The binder covers a patch of beta strands and adjoining loops on a membrane sensor histidine kinase from Enterobacteriaceae, probably one domain of the full protein. Tyrosine, isoleucine and leucine side chains lie on this surface among arginines and acidic residues.

Target sequence: MLEELSLHEALHHLVNEFAFAERGIRCHFDYRLPTPPESETLVFTLYRLLQELLNNVCKHANASEVTILLCQRHARLYLEVHDNGSGISPQQQPGFGIQGMRERVSALGGELTLESLPGTRVIVNLPTNLQQTPL

The binder is a nanobody, numbered sequentially along its chain, and it starts as: DVQLQESGGGLVQAGGSLRLSCAASGSVDDFFAMGWWRQAPGKEREFVARISVEDRIELADSVKGRFTISIDSAENTLALQMNRLKPEDTAVYYCFALSSGQYWGQGTQVTVSS

Predicted starting complex, target first:
Amino acid sequence: MLEELSLHEALHHLVNEFAFAERGIRCHFDYRLPTPPESETLVFTLYRLLQELLNNVCKHANASEVTILLCQRHARLYLEVHDNGSGISPQQQPGFGIQGMRERVSALGGELTLESLPGTRVIVNLPTNLQQTPL
Amino acid sequence: DVQLQESGGGLVQAGGSLRLSCAASGSVDDFFAMGWWRQAPGKEREFVARISVEDRIELADSVKGRFTISIDSAENTLALQMNRLKPEDTAVYYCFALSSGQYWGQGTQVTVSS
């Protein structure tokens, strides 16, 4: 039996660790990847991004709902986290770690899009076949 | 790069209807999301409507029941049908699309006279 968690299982466990129901937040997680990514870097990146985005929801959003979508279109993965909270301004982004997340995403050939009001929506896209860039 | 071009703006009387279209240089079916934002004079740009994967539709509360967003794959356009228009709907309407990046059109003016 494979002993590592699949990406789906790992992300589901991560979401459960936030205990959103006890915080008064309805959480809806929609996992739609047909196959898990083969890249361990991509898997770890998605896990860390979701963790950071959900931390922001808990700490800052004053939300009652959060939705999480992970899907694939063509050769790109999309992770979307959308809450119905107060939103964030560009001046607030440093306290939310948005620039750090954007830099990590960009280093992997992706992009982070932030939309404020209504609520906060963060969409990260990454290529399904990460190019390993030497550093 | 993706280029977006809006059309269908104009002057209309209150209670009237208008249909905006947004043509894209890439296939409209390939985007993660497309939508409309608007900006009235002296105000910040505000969300109007979004359509994303699996035809998930979101509408601003101020336009629910009056506006409909759709993708026309045959014409390769995003459409915004605006019914029962009000003077407060007066704004420049911007098309946006999201894929590997976020792309915006130049905007089209909608003016609703009382």

All structures here are models, and every statement about binding is a prediction drawn from the modeled interface, not a measurement. Each mutant is compared with the parent, the best design up to that point. Mutations always refer to the binder.

The first mutant combines F31D in CDR1 with V53Q in CDR2. Binder F31 hydrogen-bonds through its backbone to target R73, and binder V53 rests against the same arginine. Predicted binding is much weaker, and the mutant cannot be placed reliably on the target. Replacing two nonpolar side chains with polar ones may unsettle the loops around R73, but their shares cannot be separated.

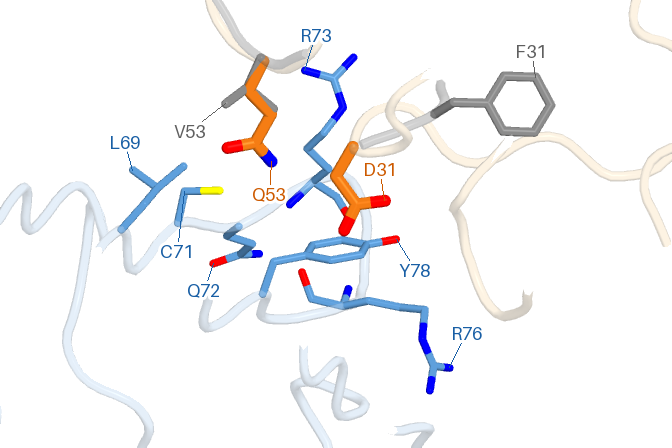
V53Q and F31D, laid onto the parent's pose near target R73 and Y78, with old side chains in gray, new ones in orange and target residues in blue. These views use one predicted model apiece and draw its polar contacts as dashes; only those that persist from model to model count as bonds in the text.

R50S in CDR2 comes with S99N in CDR3. Binder R50 forms a salt bridge with target E115 and lies against target R121 despite their like charges, while the backbone of binder S99 bonds to target Y78 and N125. The pair is expected to reduce affinity sharply. No dependable pose emerges. Serine has neither the reach nor the charge to replace the salt bridge, which is one plausible cause.

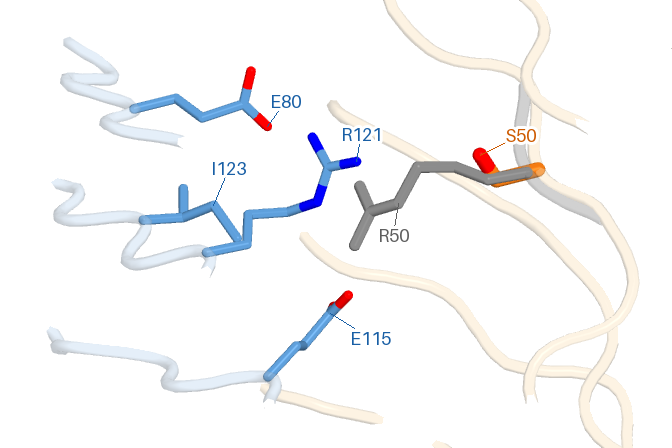
R50S, laid onto the parent's pose beside target E80, E115 and R121.

F31E and G101S alter the binder residue whose backbone holds target R73 and a CDR3 glycine that only grazes target E111. Predicted binding is essentially unchanged. Binder E31 keeps the backbone bond, and binder S101 adds a hydrogen bond to E111 without a net benefit. The ring at position 31 seems dispensable, as suits a contact made by the main chain.

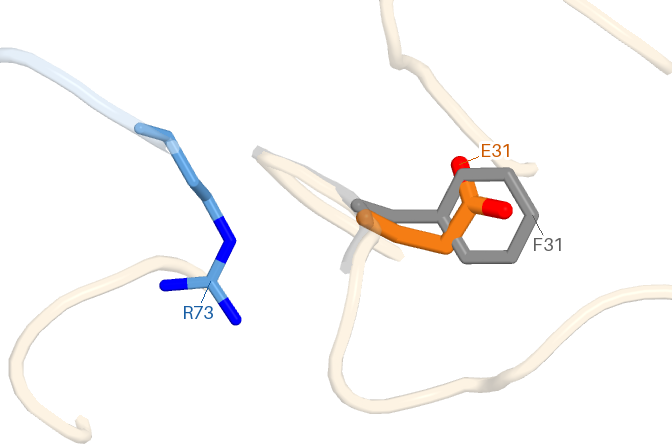
F31E beside target R73.

F31W is paired with R56L, which replaces a CDR2 arginine that bridges to target D30 and sits near the like charge of target R32. Here predicted binding is weaker. Binder W31 preserves the backbone bond to target R73, but binder L56 finds no lasting partner. The lost salt bridge is the likelier cause, although the bulk of tryptophan may contribute.

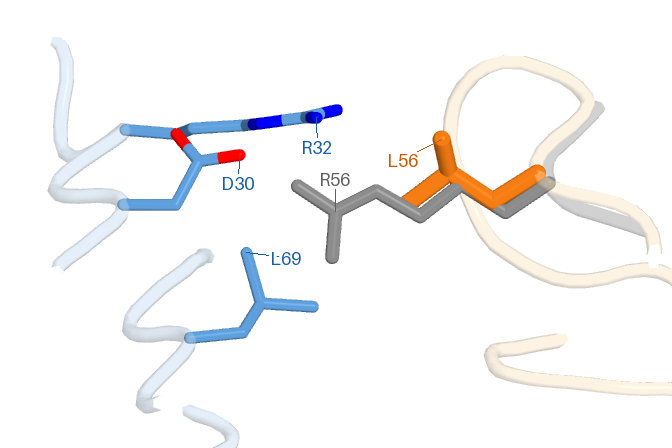
R56L near target D30, R32 and L69.

In CDR2, V53A shortens the side chain against target R73, and E58Q neutralizes the salt-bridge partner of target R121. Together they are expected to reduce affinity. Binder A53 scarcely reaches R73, and binder Q58 offers R121 a hydrogen bond without the charge attraction. Each contact survives in a diminished form, so both may contribute.

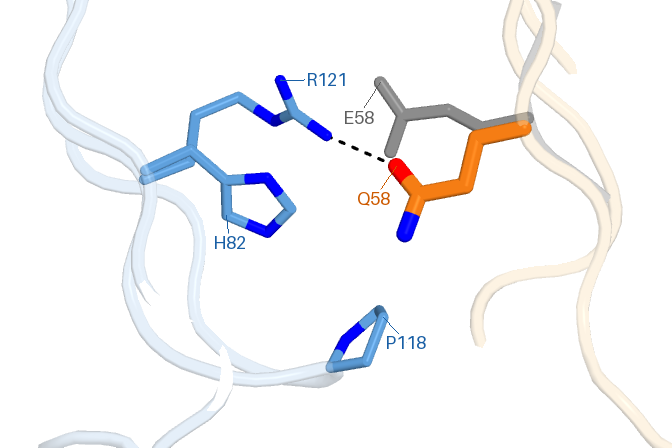
E58Q near target H82, P118 and R121.

R50Q and S99W revisit the binder's salt bridge to target E115 and its backbone bonds to target Y78 and N125. Predicted binding is far weaker, and the position of the binder becomes uncertain. Glutamine is longer than serine but still uncharged, and tryptophan may crowd the place where CDR3 meets the strands.

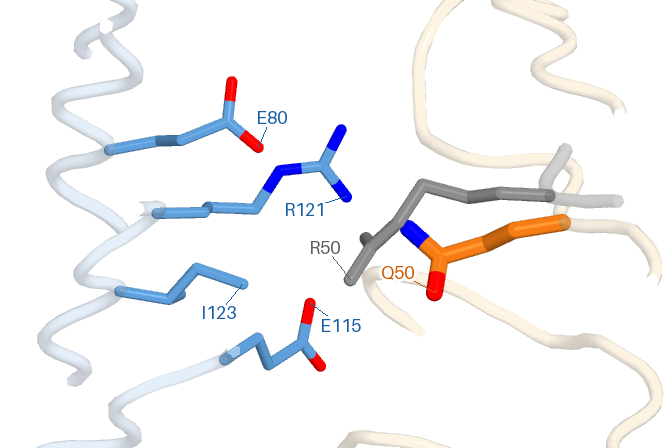
R50Q among target E80, E115, R121 and I123.

E58F puts a ring in place of the binder's acidic partner for target R121, while F96L shrinks a CDR3 residue that just brushes target E115. A large reduction in affinity is expected, and no trustworthy pose is found. As with E58Q, the charge facing R121 is gone. Binder F96 could also support the shape of its own loop.

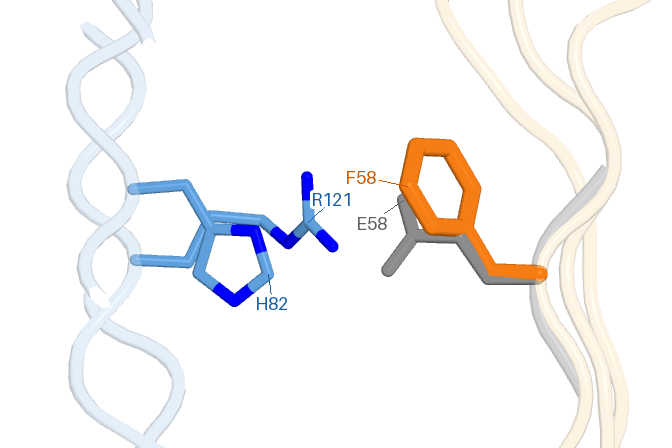
E58F, laid onto the parent's pose near target H82 and R121.

Next come D30P and Q102K. Binder D30, in CDR1, touches and hydrogen-bonds to target H74, and binder Q102, in CDR3, leans on target T113. This mutant has weaker predicted binding. Both new residues still touch their partners, but the hydrogen bond to H74 disappears, and binder D29 and F32 lose their hold on target R73. Proline probably distorts this stretch of CDR1.

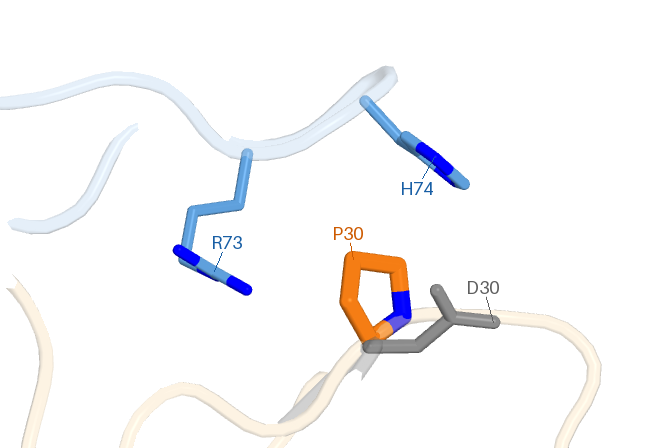
D30P beside target R73 and H74.

S99D and S100G change neighbors in CDR3. The backbone of binder S99 bonds to target Y78 and N125, while binder S100 touches target R76 and also makes a backbone bond to N125. The changes are expected to reduce affinity. Binder D99 hydrogen-bonds to Y78, and new backbone bonds join binder G100, G101 and D30 to target T113, E111 and R73, respectively. The loop appears to shift, and its new bonds apparently fail to repay the contacts lost at R76 and N125.

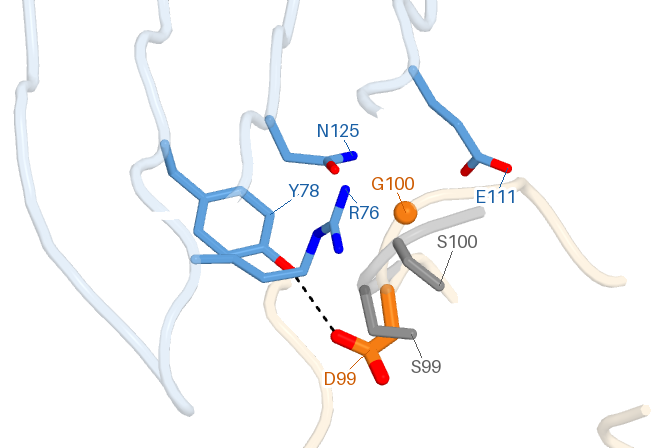
S100G and S99D near target R76, Y78, E111 and N125.

S99P acts at the same binder link to target Y78 and N125, and G101R replaces the glycine that skims target E111. Predicted binding is stronger, and this mutant becomes the parent with both mutations. Binder P99 keeps a backbone bond to Y78, while binder R101 lies against E111 and forms a salt bridge with it. Arginine supplies reach and charge that the earlier serine at 101 lacks, and proline may stiffen the loop. Neither is tested alone.

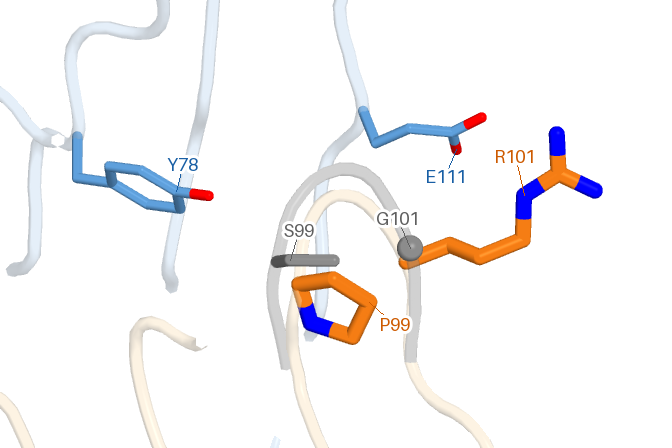
S99P and G101R beside target Y78 and E111.

On this parent, D30S changes the binder's contact with target H74. It comes with F32Y, at a CDR1 ring that lies across target L69, C71, Y78, E80 and I123. Affinity is expected to stay about the same. Binder S30 still touches H74 but trades that hydrogen bond for a backbone bond to target R73. Binder Y32 gains a hydrogen bond to E80 and leaves L69 and C71. These exchanges may roughly cancel, and the parent stays.

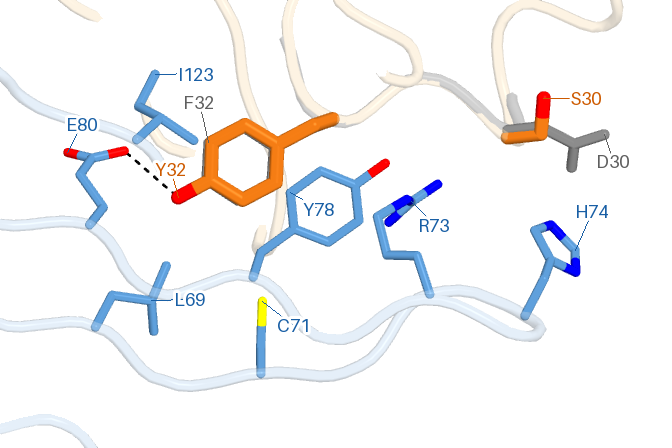
F32Y and D30S near target R73, H74, Y78, E80 and I123.

F32Y, at that same ring, now comes with S100L, where the binder's serine meets target R76 and N125. This combination is expected to enhance affinity, and both mutations pass into the new parent. Binder Y32 again bonds to target E80, and binder L100 keeps the R76 contact and the backbone bond to N125. The gain comes despite lost backbone bonds from binder F31 and P99 and a lost salt bridge between binder R50 and target E80. Leucine may cover the aliphatic stem of R76 better than serine does, though the preceding mutant also differs at position 30 and so does not isolate its effect.

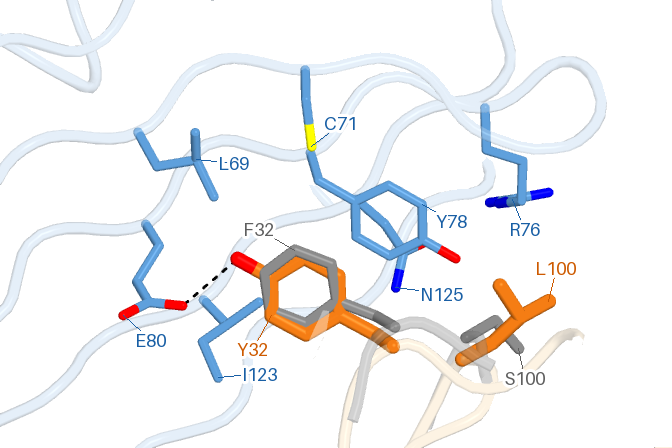
F32Y and S100L near target R76, Y78, E80, I123 and N125.

D29P and Y32I both fall in CDR1. The backbone of binder D29 bonds to target R73, and binder Y32 sits against target Y78, E80 and I123. Predicted binding is much weaker, with no well-defined placement on the target. Isoleucine lacks both the flat ring and the hydroxyl, and proline restricts the backbone, so either could dislodge the loop.

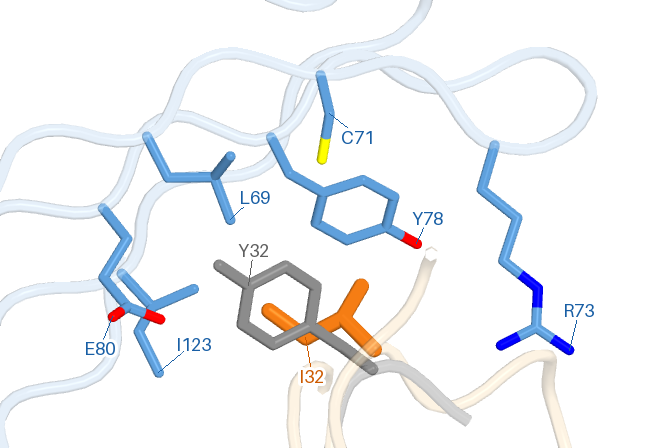
Y32I near target Y78, E80 and I123.

P99I replaces a binder proline now only in faint contact with target Y78, and L100K replaces the leucine against target R76. The result is weaker predicted binding. Binder I99 makes backbone bonds to target Y78 and N125, and binder F31 regains its bond to target R73. Binder K100, however, brings a positive charge close to R76. That repulsion, or the loss of proline's rigidity, may outweigh the recovered bonds.

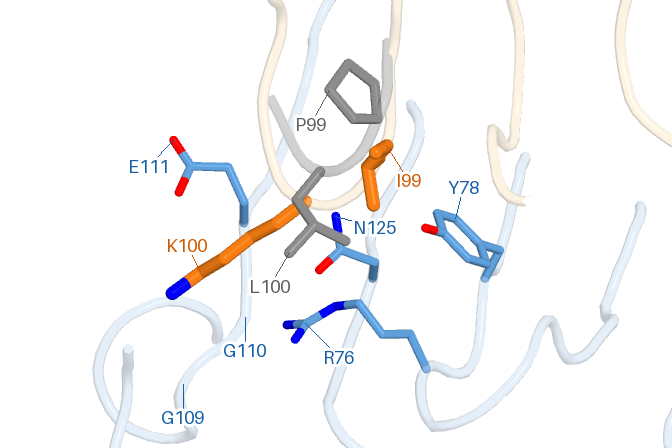
L100K and P99I near target R76, Y78 and N125.

R50N and L100I alter the binder's partners for target E115 and R76, respectively. They are expected to reduce affinity greatly. Binder I100 keeps the leucine's contacts, but binder N50 loses the salt bridge and hardly meets target R121. Although binder P99 and Q102 gain hydrogen bonds, binder D30, R56 and L98 lose interactions with target H74, D30 and T113, respectively. The pattern suggests that R50 helps seat the whole binder.

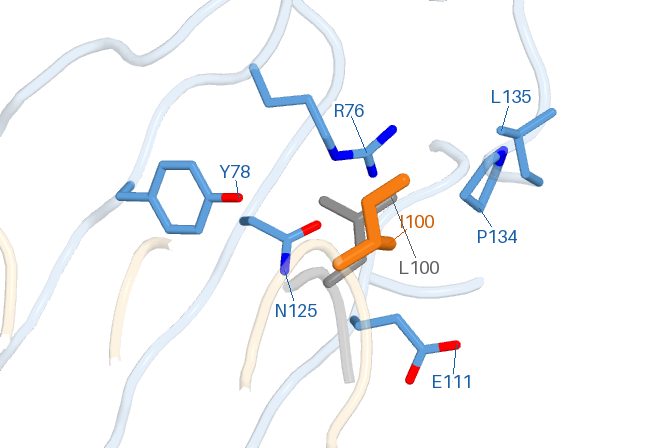
L100I near target R76, Y78 and N125.

D30K reverses the charge of the binder residue bonded to target H74, and R101G removes the side chain that now simply rests on target E111. Predicted binding is far weaker. Binder K30 makes only glancing contact with target R73 and H74, and binder G101 does the same with E111. Both ends of the interface appear to loosen, and lysine may be unwelcome so near R73.

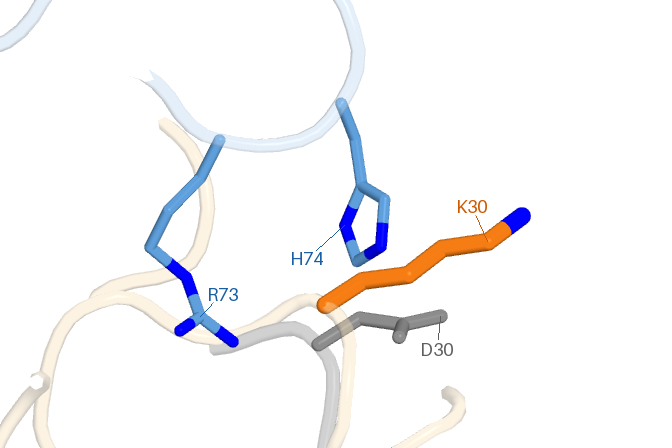
D30K beside target R73 and H74.

Y32F removes the binder hydroxyl that bonds to target E80, and P99K replaces the proline near target Y78. A steep reduction in affinity is expected. Binder F32 returns to target L69 and C71, binder K99 makes a backbone bond to Y78, and binder R50 again bridges to E80, but binder R101 loses its contact with target E111. These contacts do not explain so large a drop. Since phenylalanine serves in earlier parents, a disturbance of CDR3 by lysine is the more plausible cause.

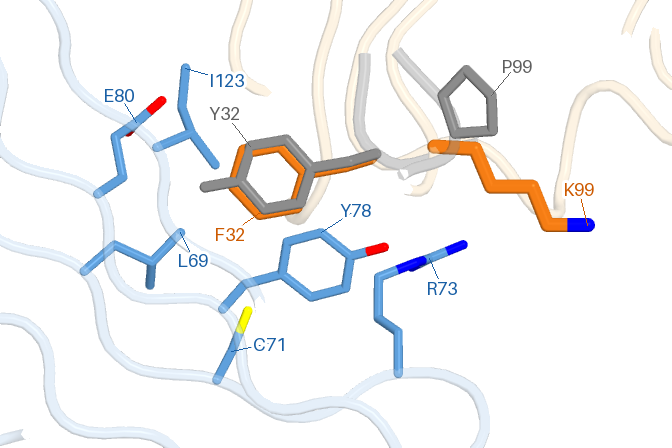
Y32F and P99K near target L69, C71, Y78 and E80.

The best design overall carries F32Y, S99P, S100L and G101R. Its predicted binding is stronger than that of the starting nanobody, and its interface is modeled with confidence.

Final sequence: DVQLQESGGGLVQAGGSLRLSCAASGSVDDFYAMGWWRQAPGKEREFVARISVEDRIELADSVKGRFTISIDSAENTLALQMNRLKPEDTAVYYCFALPLRQYWGQGTQVTVSS

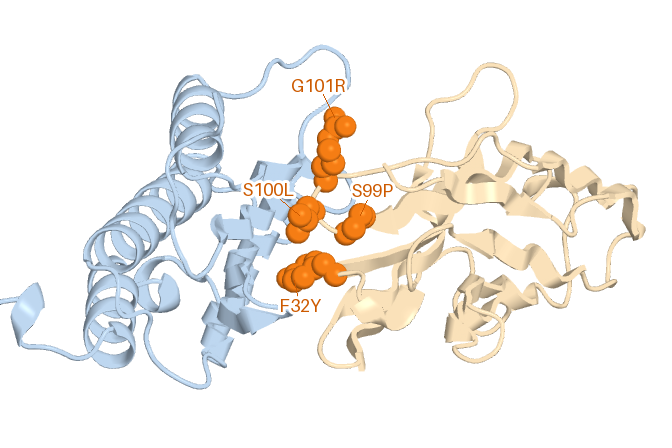
The final complex, with the target in pale blue, the binder in pale orange and the side chains that differ from the start as orange spheres.

Because the mutations come in pairs, the preferences at single positions remain inferences. The predictions favor an aromatic ring at binder position 32 over target Y78 and I123, with tyrosine also bonding to target E80. They favor matched charges in CDR2: binder R50 for target E115, binder E58 for target R121 and binder R56 for target D30. Every mutant that gives up one of these has weaker predicted binding, most severely and consistently at R50. In CDR3, they favor proline at 99, leucine at 100 against target R76, and arginine at 101 reaching target E111. Valine at binder 53 suits target R73, aspartate or serine at binder 30 suits target H74, and binder 31 can accept glutamate.

The predictions argue against proline at binder 29 or 30, lysine at binder 30, 99 or 100, and loss of the ring at binder 32. Extra hydrogen bonds alone do not ensure stronger predicted binding on this surface, where the favored designs keep their CDR2 salt bridges and hold CDR3 against target R76 and E111.